# Reviewing a helical minibinder against a Chloroflexota DinB family protein

A helical histidine, set among aromatic side chains and other histidines, marks the site on this target, a DinB family protein from Chloroflexota. The binder has 81 residues. All structures and outcomes here are computational predictions, not measurements.

Target: MKLKPILQSQYLSALAMLRQAIAQCPLQAWDNPNDKDRFWFVAYHALRFAHQYLKANDKGYPRWEQRRHSSPGRPFSKEEILEKVAIVERDVVEQIALMDLEAKTGATGALANKFELQLYNIRHIQQHTGELYEKLSAYPVKLGWASQRYNKKRKK

Starting binder: MLSSEAKDALRERYSAASEEMGSFARDVYEHFLAEFDANGGEISEAALDFLLDLMPERDIARFREFVRFAKRYAREAARQQ

Folding the sequences together gives this model.
Amino acid sequence: MKLKPILQSQYLSALAMLRQAIAQCPLQAWDNPNDKDRFWFVAYHALRFAHQYLKANDKGYPRWEQRRHSSPGRPFSKEEILEKVAIVERDVVEQIALMDLEAKTGATGALANKFELQLYNIRHIQQHTGELYEKLSAYPVKLGWASQRYNKKRKK
Amino acid sequence: MLSSEAKDALRERYSAASEEMGSFARDVYEHFLAEFDANGGEISEAALDFLLDLMPERDIARFREFVRFAKRYAREAARQQ
């Protein structure tokens, strides 16, 4: 059984749901001051962790348009967050292909190996996507479910 | 690797703080604890910058105090060896 295509399928499925939530988010929900955690921040948080955990051969913490303490003094725009989704989608295709799934995670993460780290990362994306879906339940948006997505993008 | 006693102390302090934090802060604390343990009670400036970028602003001060506590405790435990 080949593990990498399965990981990529589940990653792309989770990211498709996250992308859908971001794309469907109405303006008033994006940075709603009544939210304990802002929609854009939830999305950014999930994507930044995902980007970090997808590195096959990179150690350390490569910068990703450093955005500390609500920099740049405004929420990230929907367009900016969708660009980060595209980066992570590309990494799923490229980084998983290069990854030694049995390698130790190094100083990053307490998990047994890179395979378990990827399972954790997919679970993390999906958890935060669920939080975004819940925020959107108050609006007439259409949100779907994705069970697998490893063959559709290859046709292009 | 941290001793069992040091890991228990950090987990106890984290557990007390976790009653006031959401899932995002927990994500950051879990990453910190794993890396801190894996490095024998150390964490790089780059790792801390990454974690602070992902911590909700309301939780940053508490997280910084937790990091200071963890570093102090690791130094004390290392001196007993």

That histidine is the target's His45, and the binder meets it with helices 2 and 3. Each variant is compared with the reference, the best design so far, initially the starting binder. Replacements are always in the binder, and the residues they touch are always the target's.

## A34S and I60L

Ala34, on helix 2, rests against the target's Gly109 and Ala110; Ile60, on helix 4, has no steady partner. Predicted binding shows essentially no change from the reference, which stays. Ser34 only grazes the Gly106–Thr108 loop and Leu60 brushes His69, so these mild replacements probably alter little that matters.

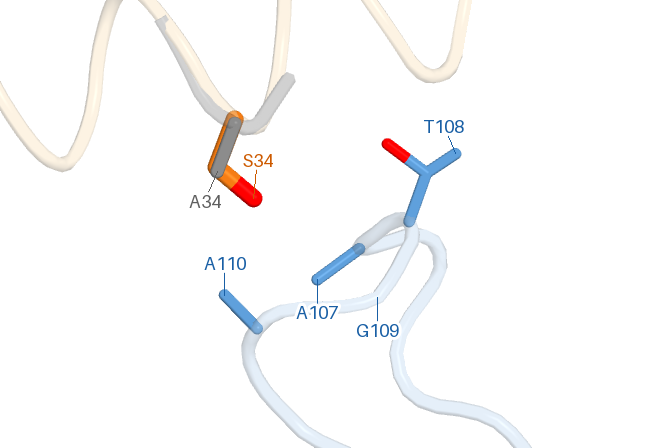
A34S beside the target's Ala107 to Ala110, with the old side chain gray, the new one orange and target residues blue. Dashes in these pictures mark polar contacts in a single prediction; only those that persist from model to model count as bonds in the text.

## L54K and R58S

Leu54, on helix 3, nestles among the target's Tyr44, His45, Arg48 and Phe49. Arg58, on helix 4, forms a salt bridge with Asp37 and hydrogen bonds to the Lys36 backbone. The pair is predicted to be severely detrimental to binding. No reliable placement emerges. Burying lysine near Arg48 could be costly, as could losing the arginine's polar contacts.

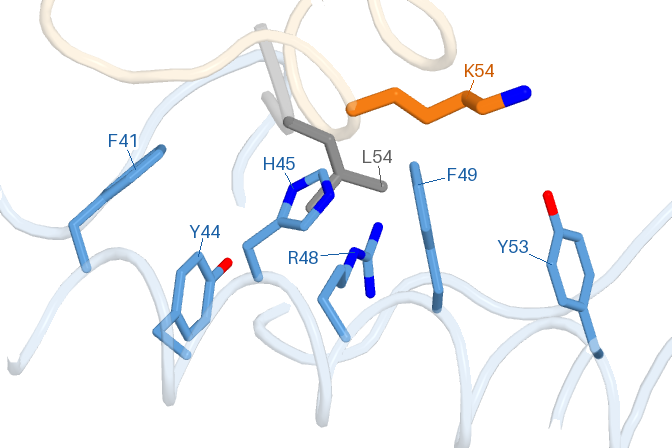
L54K among the target's Tyr44, His45, Arg48 and Phe49.

## D53R and R58E

Asp53, on helix 3, hydrogen bonds to the target's Tyr44, while Arg58 pairs with Asp37. The predicted affinity trails the reference by a wide margin, and the binder's position becomes uncertain. Both charges are reversed, and either could be responsible: Arg53 would lie near the target's arginines, and Glu58 near Asp37.

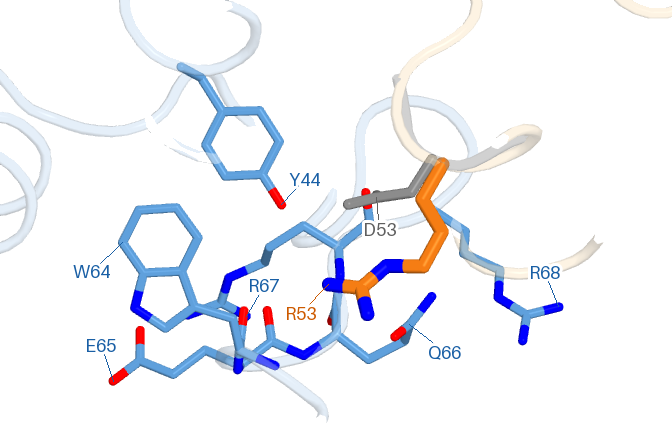
D53R near the target's Tyr44, Arg67 and Arg68, with the variant laid onto the reference pose.

## D27Q and D49W

Asp27, on helix 2, hydrogen bonds to the target's His45, His124 and His128; Asp49, on helix 3, just reaches Arg63. The prediction is a regression from the reference. Gln27 only skims the histidines, Trp49 lies against Tyr61 and Arg67, and the binder shifts, separating its Asp53 from Tyr44. A short carboxylate may suit the histidines better than a longer amide, though the tryptophan could also drive the shift.

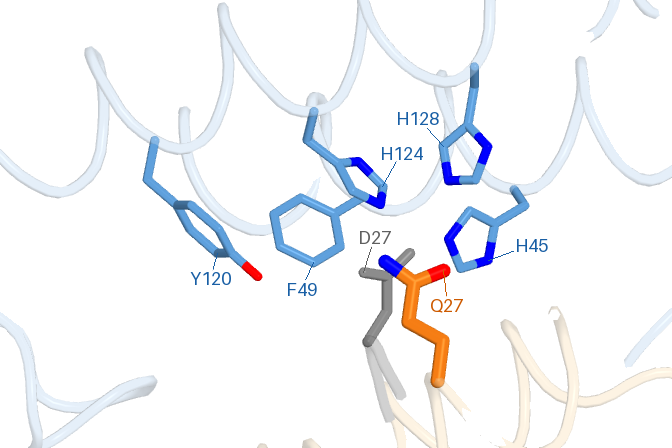
D27Q with the target's His45, His124 and His128.

## E57Y and R58L

Glu57, on helix 4, has no steady partner, whereas Arg58 holds the target's Lys36–Asp37 loop. These replacements are predicted to be highly detrimental to binding, leaving no dependable pose. Leucine cannot reproduce arginine's polar contacts, a plausible cause, although the tyrosine's share is unknown.

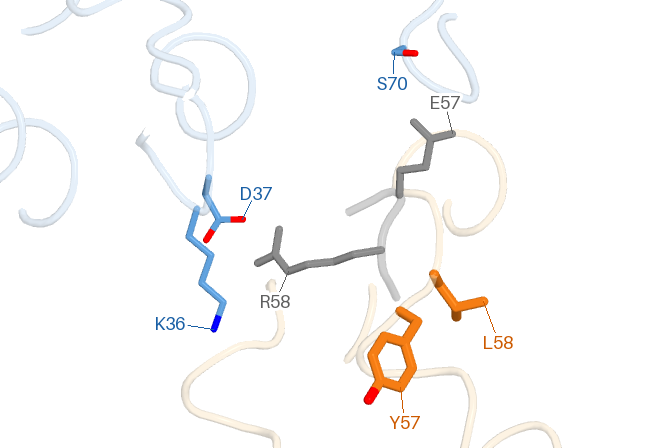
E57Y and R58L near the target's Lys36, Asp37 and Ser70, with the variant laid onto the reference pose.

## A46M and E57Q

Ala46, on helix 3, sits against the target's Tyr61, and Glu57 makes no lasting contact. The modelled affinity falls below the reference. Met46 still meets Tyr61 and Gln57 stays free, but the binder's Glu35 no longer lies against Tyr61, nor its Asp27 against Phe49. The longer methionine may disturb the fit, though the contacts give no clear explanation.

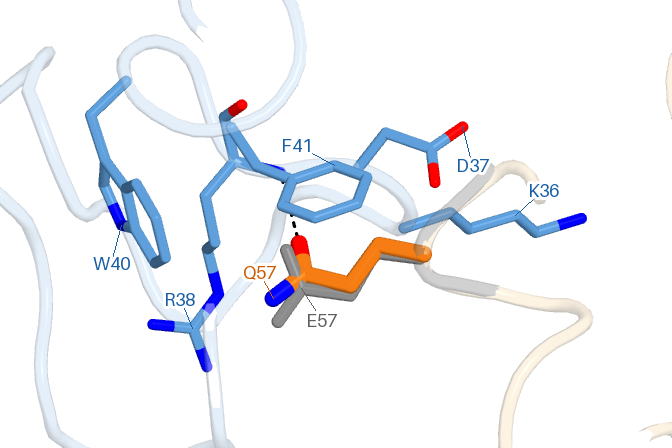
E57Q with the target's Lys36, Asp37 and Phe41, the old binder laid onto the new pose.

## H31D and R58E

His31, on helix 2, touches the target's Phe49 and hydrogen bonds to Tyr53 and Tyr61; Arg58 bridges to Asp37. The computed result is a large regression, with no trustworthy pose. Aspartate is probably a poor match for aromatic surroundings, and Glu58 may repel Asp37.

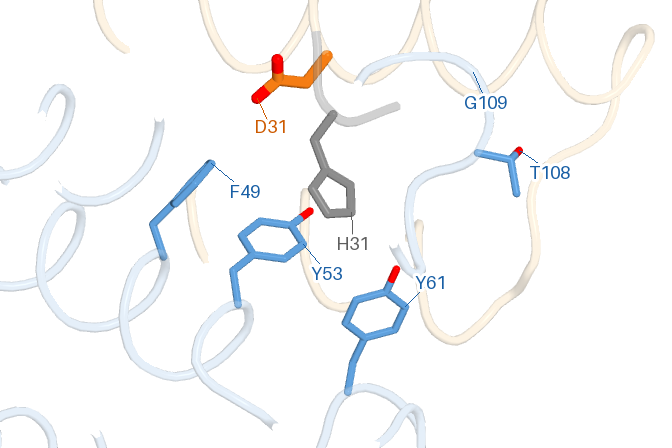
H31D beside the target's Phe49, Tyr53 and Tyr61.

## D49A and R58E

Asp49 has only a glancing contact with the target's Arg63, while Arg58 engages Lys36 and Asp37. The pair is predicted to be very damaging to binding, and the binder again finds no settled position. Because Asp49 contributes so little contact, suspicion falls on R58E, though it is not tested alone.

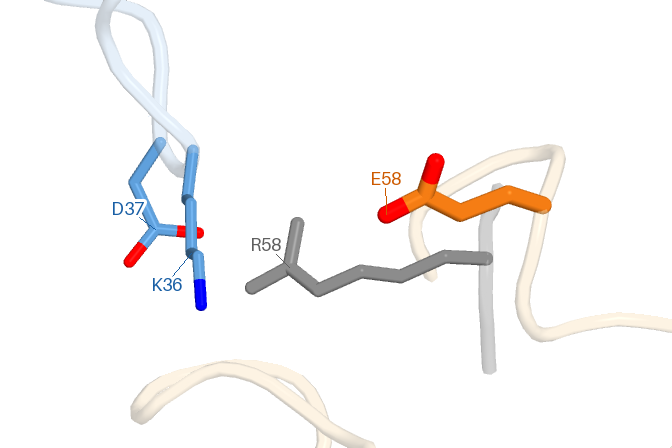
R58E facing the target's Lys36 and Asp37.

## A34F and L54F

Ala34 lies against the target's Gly109 and Ala110, and Leu54 fills the hollow beside His45. The predicted affinity is far below the reference. Phe54 keeps the leucine's neighbours and adds Phe41, but Phe34 ends up at Leu117 and Tyr120. The binder moves, its His31 leaving Tyr53 for Tyr120 and His124. One or both rings are probably too large for the original fit.

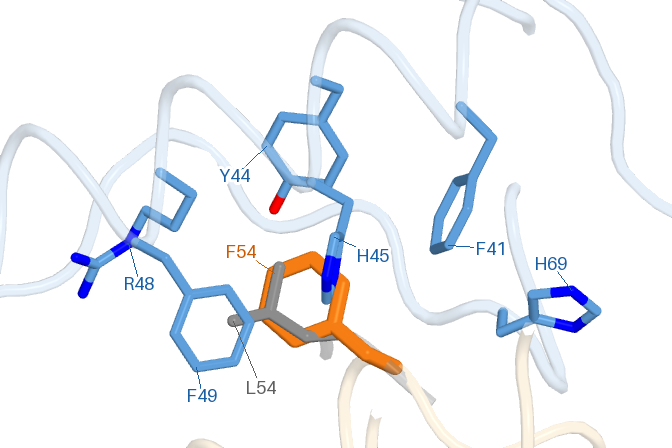
L54F among the target's Phe41, Tyr44, His45, Arg48 and Phe49.

## F24Y and A47F

Phe24, on helix 2, contacts the target's Asp37, Val42, His45, His128 and Glu131; Ala47, on helix 3, touches Tyr61. The prediction is a steep regression. Tyr24 gains a hydrogen bond to Glu131 and Phe47 reaches Thr108 as well as Tyr61, yet the pose shifts and the binder's His31 loses Tyr61. Added bulk at either position may outweigh the new contacts.

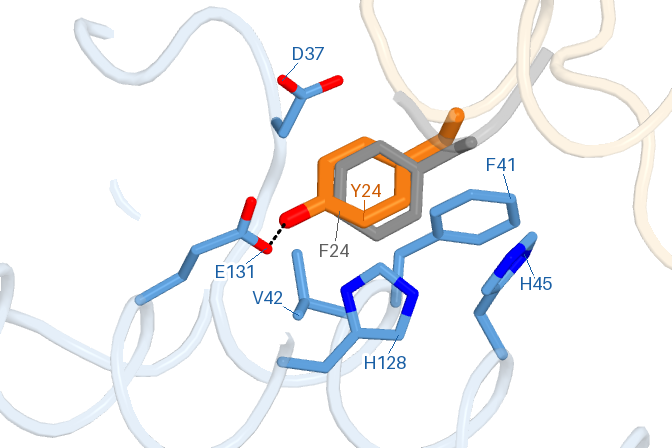
F24Y with the target's Asp37, His45, His128 and Glu131.

## D27F and E57V

Asp27 bonds to the target's histidine cluster, and Glu57 is unengaged. These replacements are predicted to be detrimental to binding. Phe27 finds no steady partner, and Val57 brushes Ser71 to Gly73. The binder slides, its Ser23 bonding to Asp37 while its His31 loses its bonds to Tyr53 and Tyr61. As with D27Q, losing the carboxylate's hydrogen bonds is a likely cause.

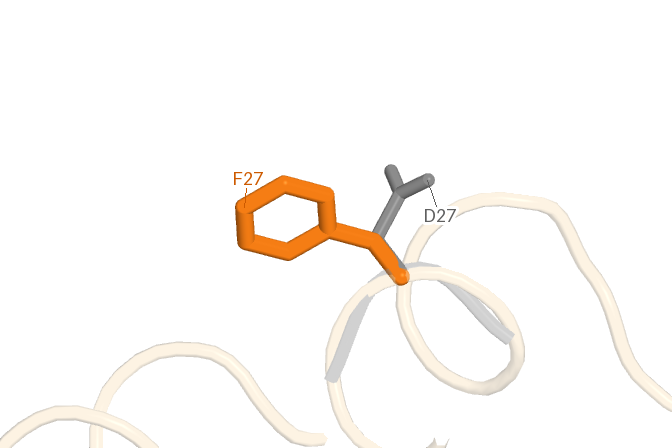
D27F, with the old binder laid onto the new pose and no target residue close enough to draw.

## A34Y and E35Y

Ala34 touches the target's Gly109 and Ala110. Glu35, also on helix 2, hydrogen bonds to Tyr61 and rests on Ala107. The modelled affinity trails the reference. Tyr34 bonds to the backbone of Gly109 and Ala110, and Tyr35 keeps the glutamate's contacts, while the binder's His31 parts from Tyr61. The rings may crowd this loop, but the contacts alone do not account for the result.

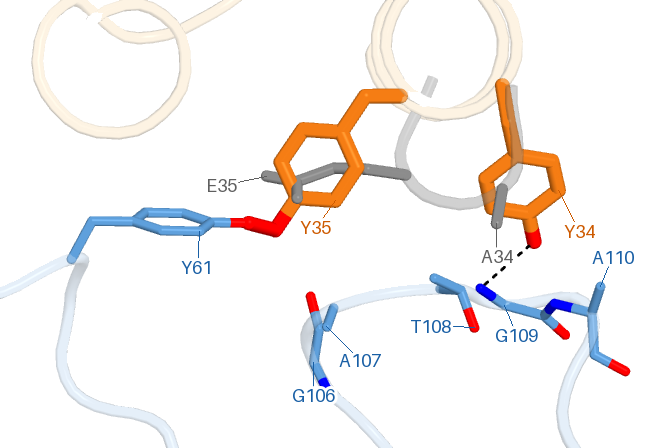
A34Y and E35Y along the target's Tyr61 and Gly106 to Ala110.

## V28L and L54H

Val28, on helix 2, touches the target's Phe49, and Leu54 sits between Tyr44, His45, Arg48 and Phe49. The computed outcome is a large regression. Leu28 extends to His45, and His54 keeps the leucine's neighbours, with a hydrogen bond to His45. The binder's Phe24 loses Asp37. A polar ring may suit this hollow poorly, or the larger Leu28 may crowd it.

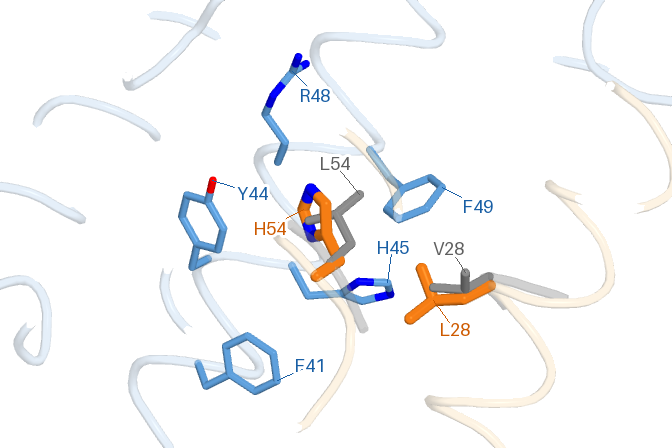
V28L and L54H around the target's Tyr44, His45, Arg48 and Phe49.

## H31V and A46Y

His31 bonds to the target's Tyr53 and Tyr61 and touches Phe49; Ala46 abuts Tyr61. The pair is predicted to weaken binding. Val31 retains only Phe49, and Tyr46 meets Arg63 instead of Tyr61. Valine lacks histidine's reach and hydrogen bonding, and tyrosine may not fit where alanine did.

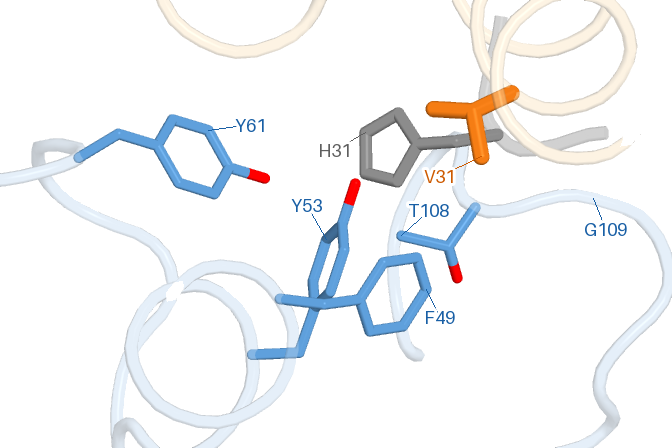
H31V near the target's Phe49, Tyr53 and Tyr61.

## F50A and D53G

Phe50, on helix 3, lies among the target's Arg48, Phe49, Gln52 and Tyr61, and Asp53 bonds to Tyr44. The expected affinity falls far short of the reference, and no credible pose remains. The pair strips away a broad nonpolar surface and a hydrogen bond, and glycine may also loosen the helix.

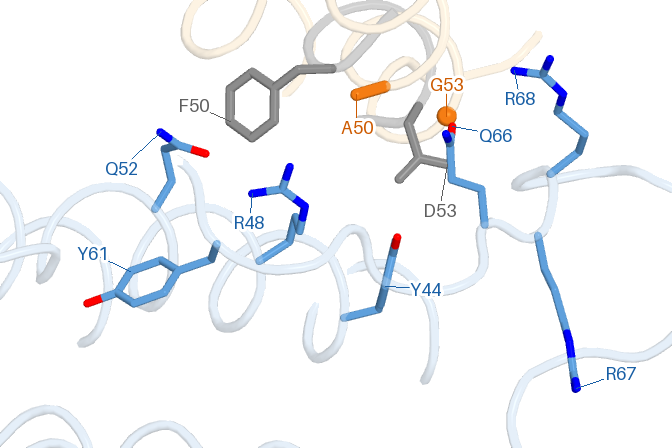
F50A and D53G near the target's Tyr44, Arg48, Gln52 and Tyr61.

## A46L and E57D

Ala46 touches the target's Tyr61, while Glu57 has no regular partner. The prediction is a regression. Leu46 meets Arg63 instead, Asp57 stays free, and the binder's His31 and Leu54 lose Tyr61 and Tyr44 respectively. Together with the methionine and tyrosine variants, this suggests limited room at position 46.

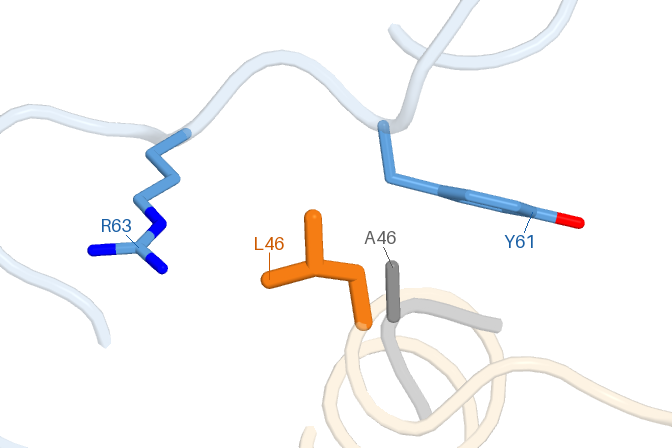
A46L beside the target's Tyr61 and Arg63.

## A25T and E35L

Ala25, on helix 2, has no steady target contact; Glu35 bonds to the target's Tyr61 and touches Ala107. The pair is predicted to benefit binding, and both replacements carry forward in the new reference. Thr25 remains out of contact, and Leu35 keeps only Ala107. The binder's Phe50 gains Tyr53, while its His31 loses Tyr61 and its Asp27 loses Phe49. Similar changes accompany poorer variants, so they do not explain the gain. Leucine may simply suit the small, nonpolar Ala107 better than a charged side chain does.

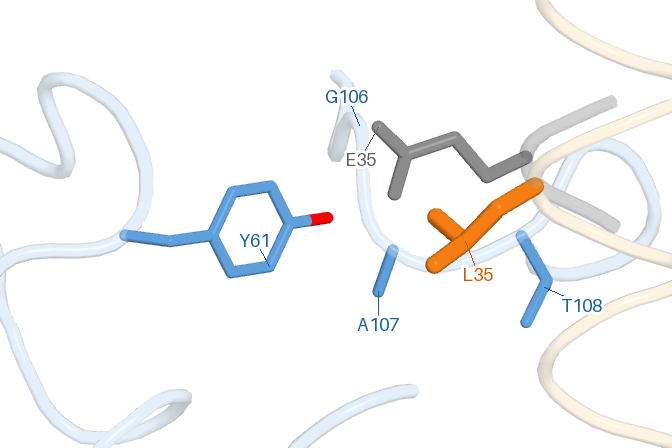
E35L with the target's Tyr61, Gly106, Ala107 and Thr108.

## H31L and L35F

In this reference, His31 touches the target's Phe49 and hydrogen bonds to Tyr53, and Leu35 rests on Ala107. The predicted affinity trails the reference. Leu31 touches both rings but cannot form the hydrogen bond, and Phe35 spreads across Ala107 to Gly109. The missing bond or the extra bulk could be the cost.

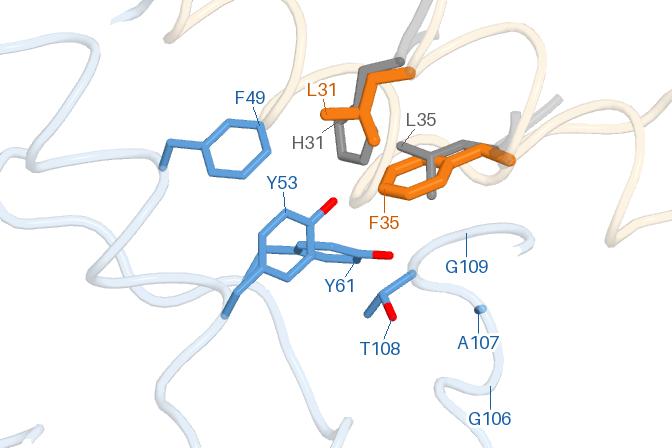
H31L and L35F near the target's Phe49, Tyr53 and Gly106 to Gly109.

## F24T and E57A

Phe24 now contacts the target's Asp37, Phe41, His45 and His128, and Glu57 grazes Ser71. The prediction is an improvement on the reference, and both replacements are kept. Thr24 hydrogen bonds to Asp37 through side chain and backbone while touching Phe41, Val42 and His45. Ala57 makes no steady contact. The binder's Asp27 settles against His45, and its Asp53 reaches Ser70. A small hydroxyl-bearing residue plausibly fits this partly polar corner better than a ring, though E57A may contribute.

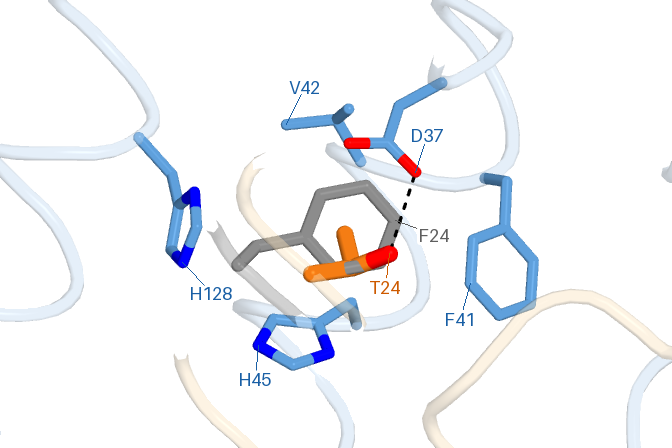
F24T among the target's Asp37, Phe41, Val42 and His45.

## The resulting design

The best design carries F24T, A25T, E35L and E57A. It is predicted to bind far better than the starting binder, with a confidently modelled interface.

Final binder: MLSSEAKDALRERYSAASEEMGSTTRDVYEHFLALFDANGGEISEAALDFLLDLMPARDIARFREFVRFAKRYAREAARQQ

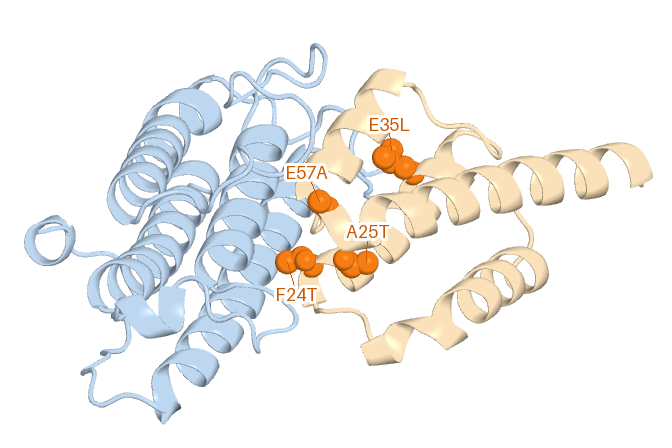
The final complex, with the target pale blue, the binder pale orange and side chains that differ from the start as orange spheres.

## What this target wants

Replacements come in pairs throughout, so preferences at single positions are inferences. Around the target's His45, the predictions favor a short carboxylate at binder position 27, bonding to His45 and His124, and leucine at 54, against His45, Arg48 and Phe49. On the adjoining aromatic surface they favor His31, bonded to Tyr53, and Phe50, reaching from Arg48 to Tyr61. The binder's Asp53 bonds to Tyr44 and, in the final design, forms a salt bridge with Arg48.

At the target's Lys36–Asp37 loop, the predictions favor a small polar residue at binder position 24 and arginine at 58. Every variant lacking that arginine loses a reliable pose. The final design keeps its bond to the Lys36 backbone but not the Asp37 salt bridge, so charge pairing may not be its whole role.

Toward the target's Tyr61 and Ala107 loop, the predictions favor leucine at 35 and small residues at 34, 46 and 47. They disfavor aromatic rings at those positions, lysine or a ring at 54, and reversed charges at 53 and 58. Larger side chains often add contacts here while predicted binding falls, so a close fit appears to matter more than extra surface.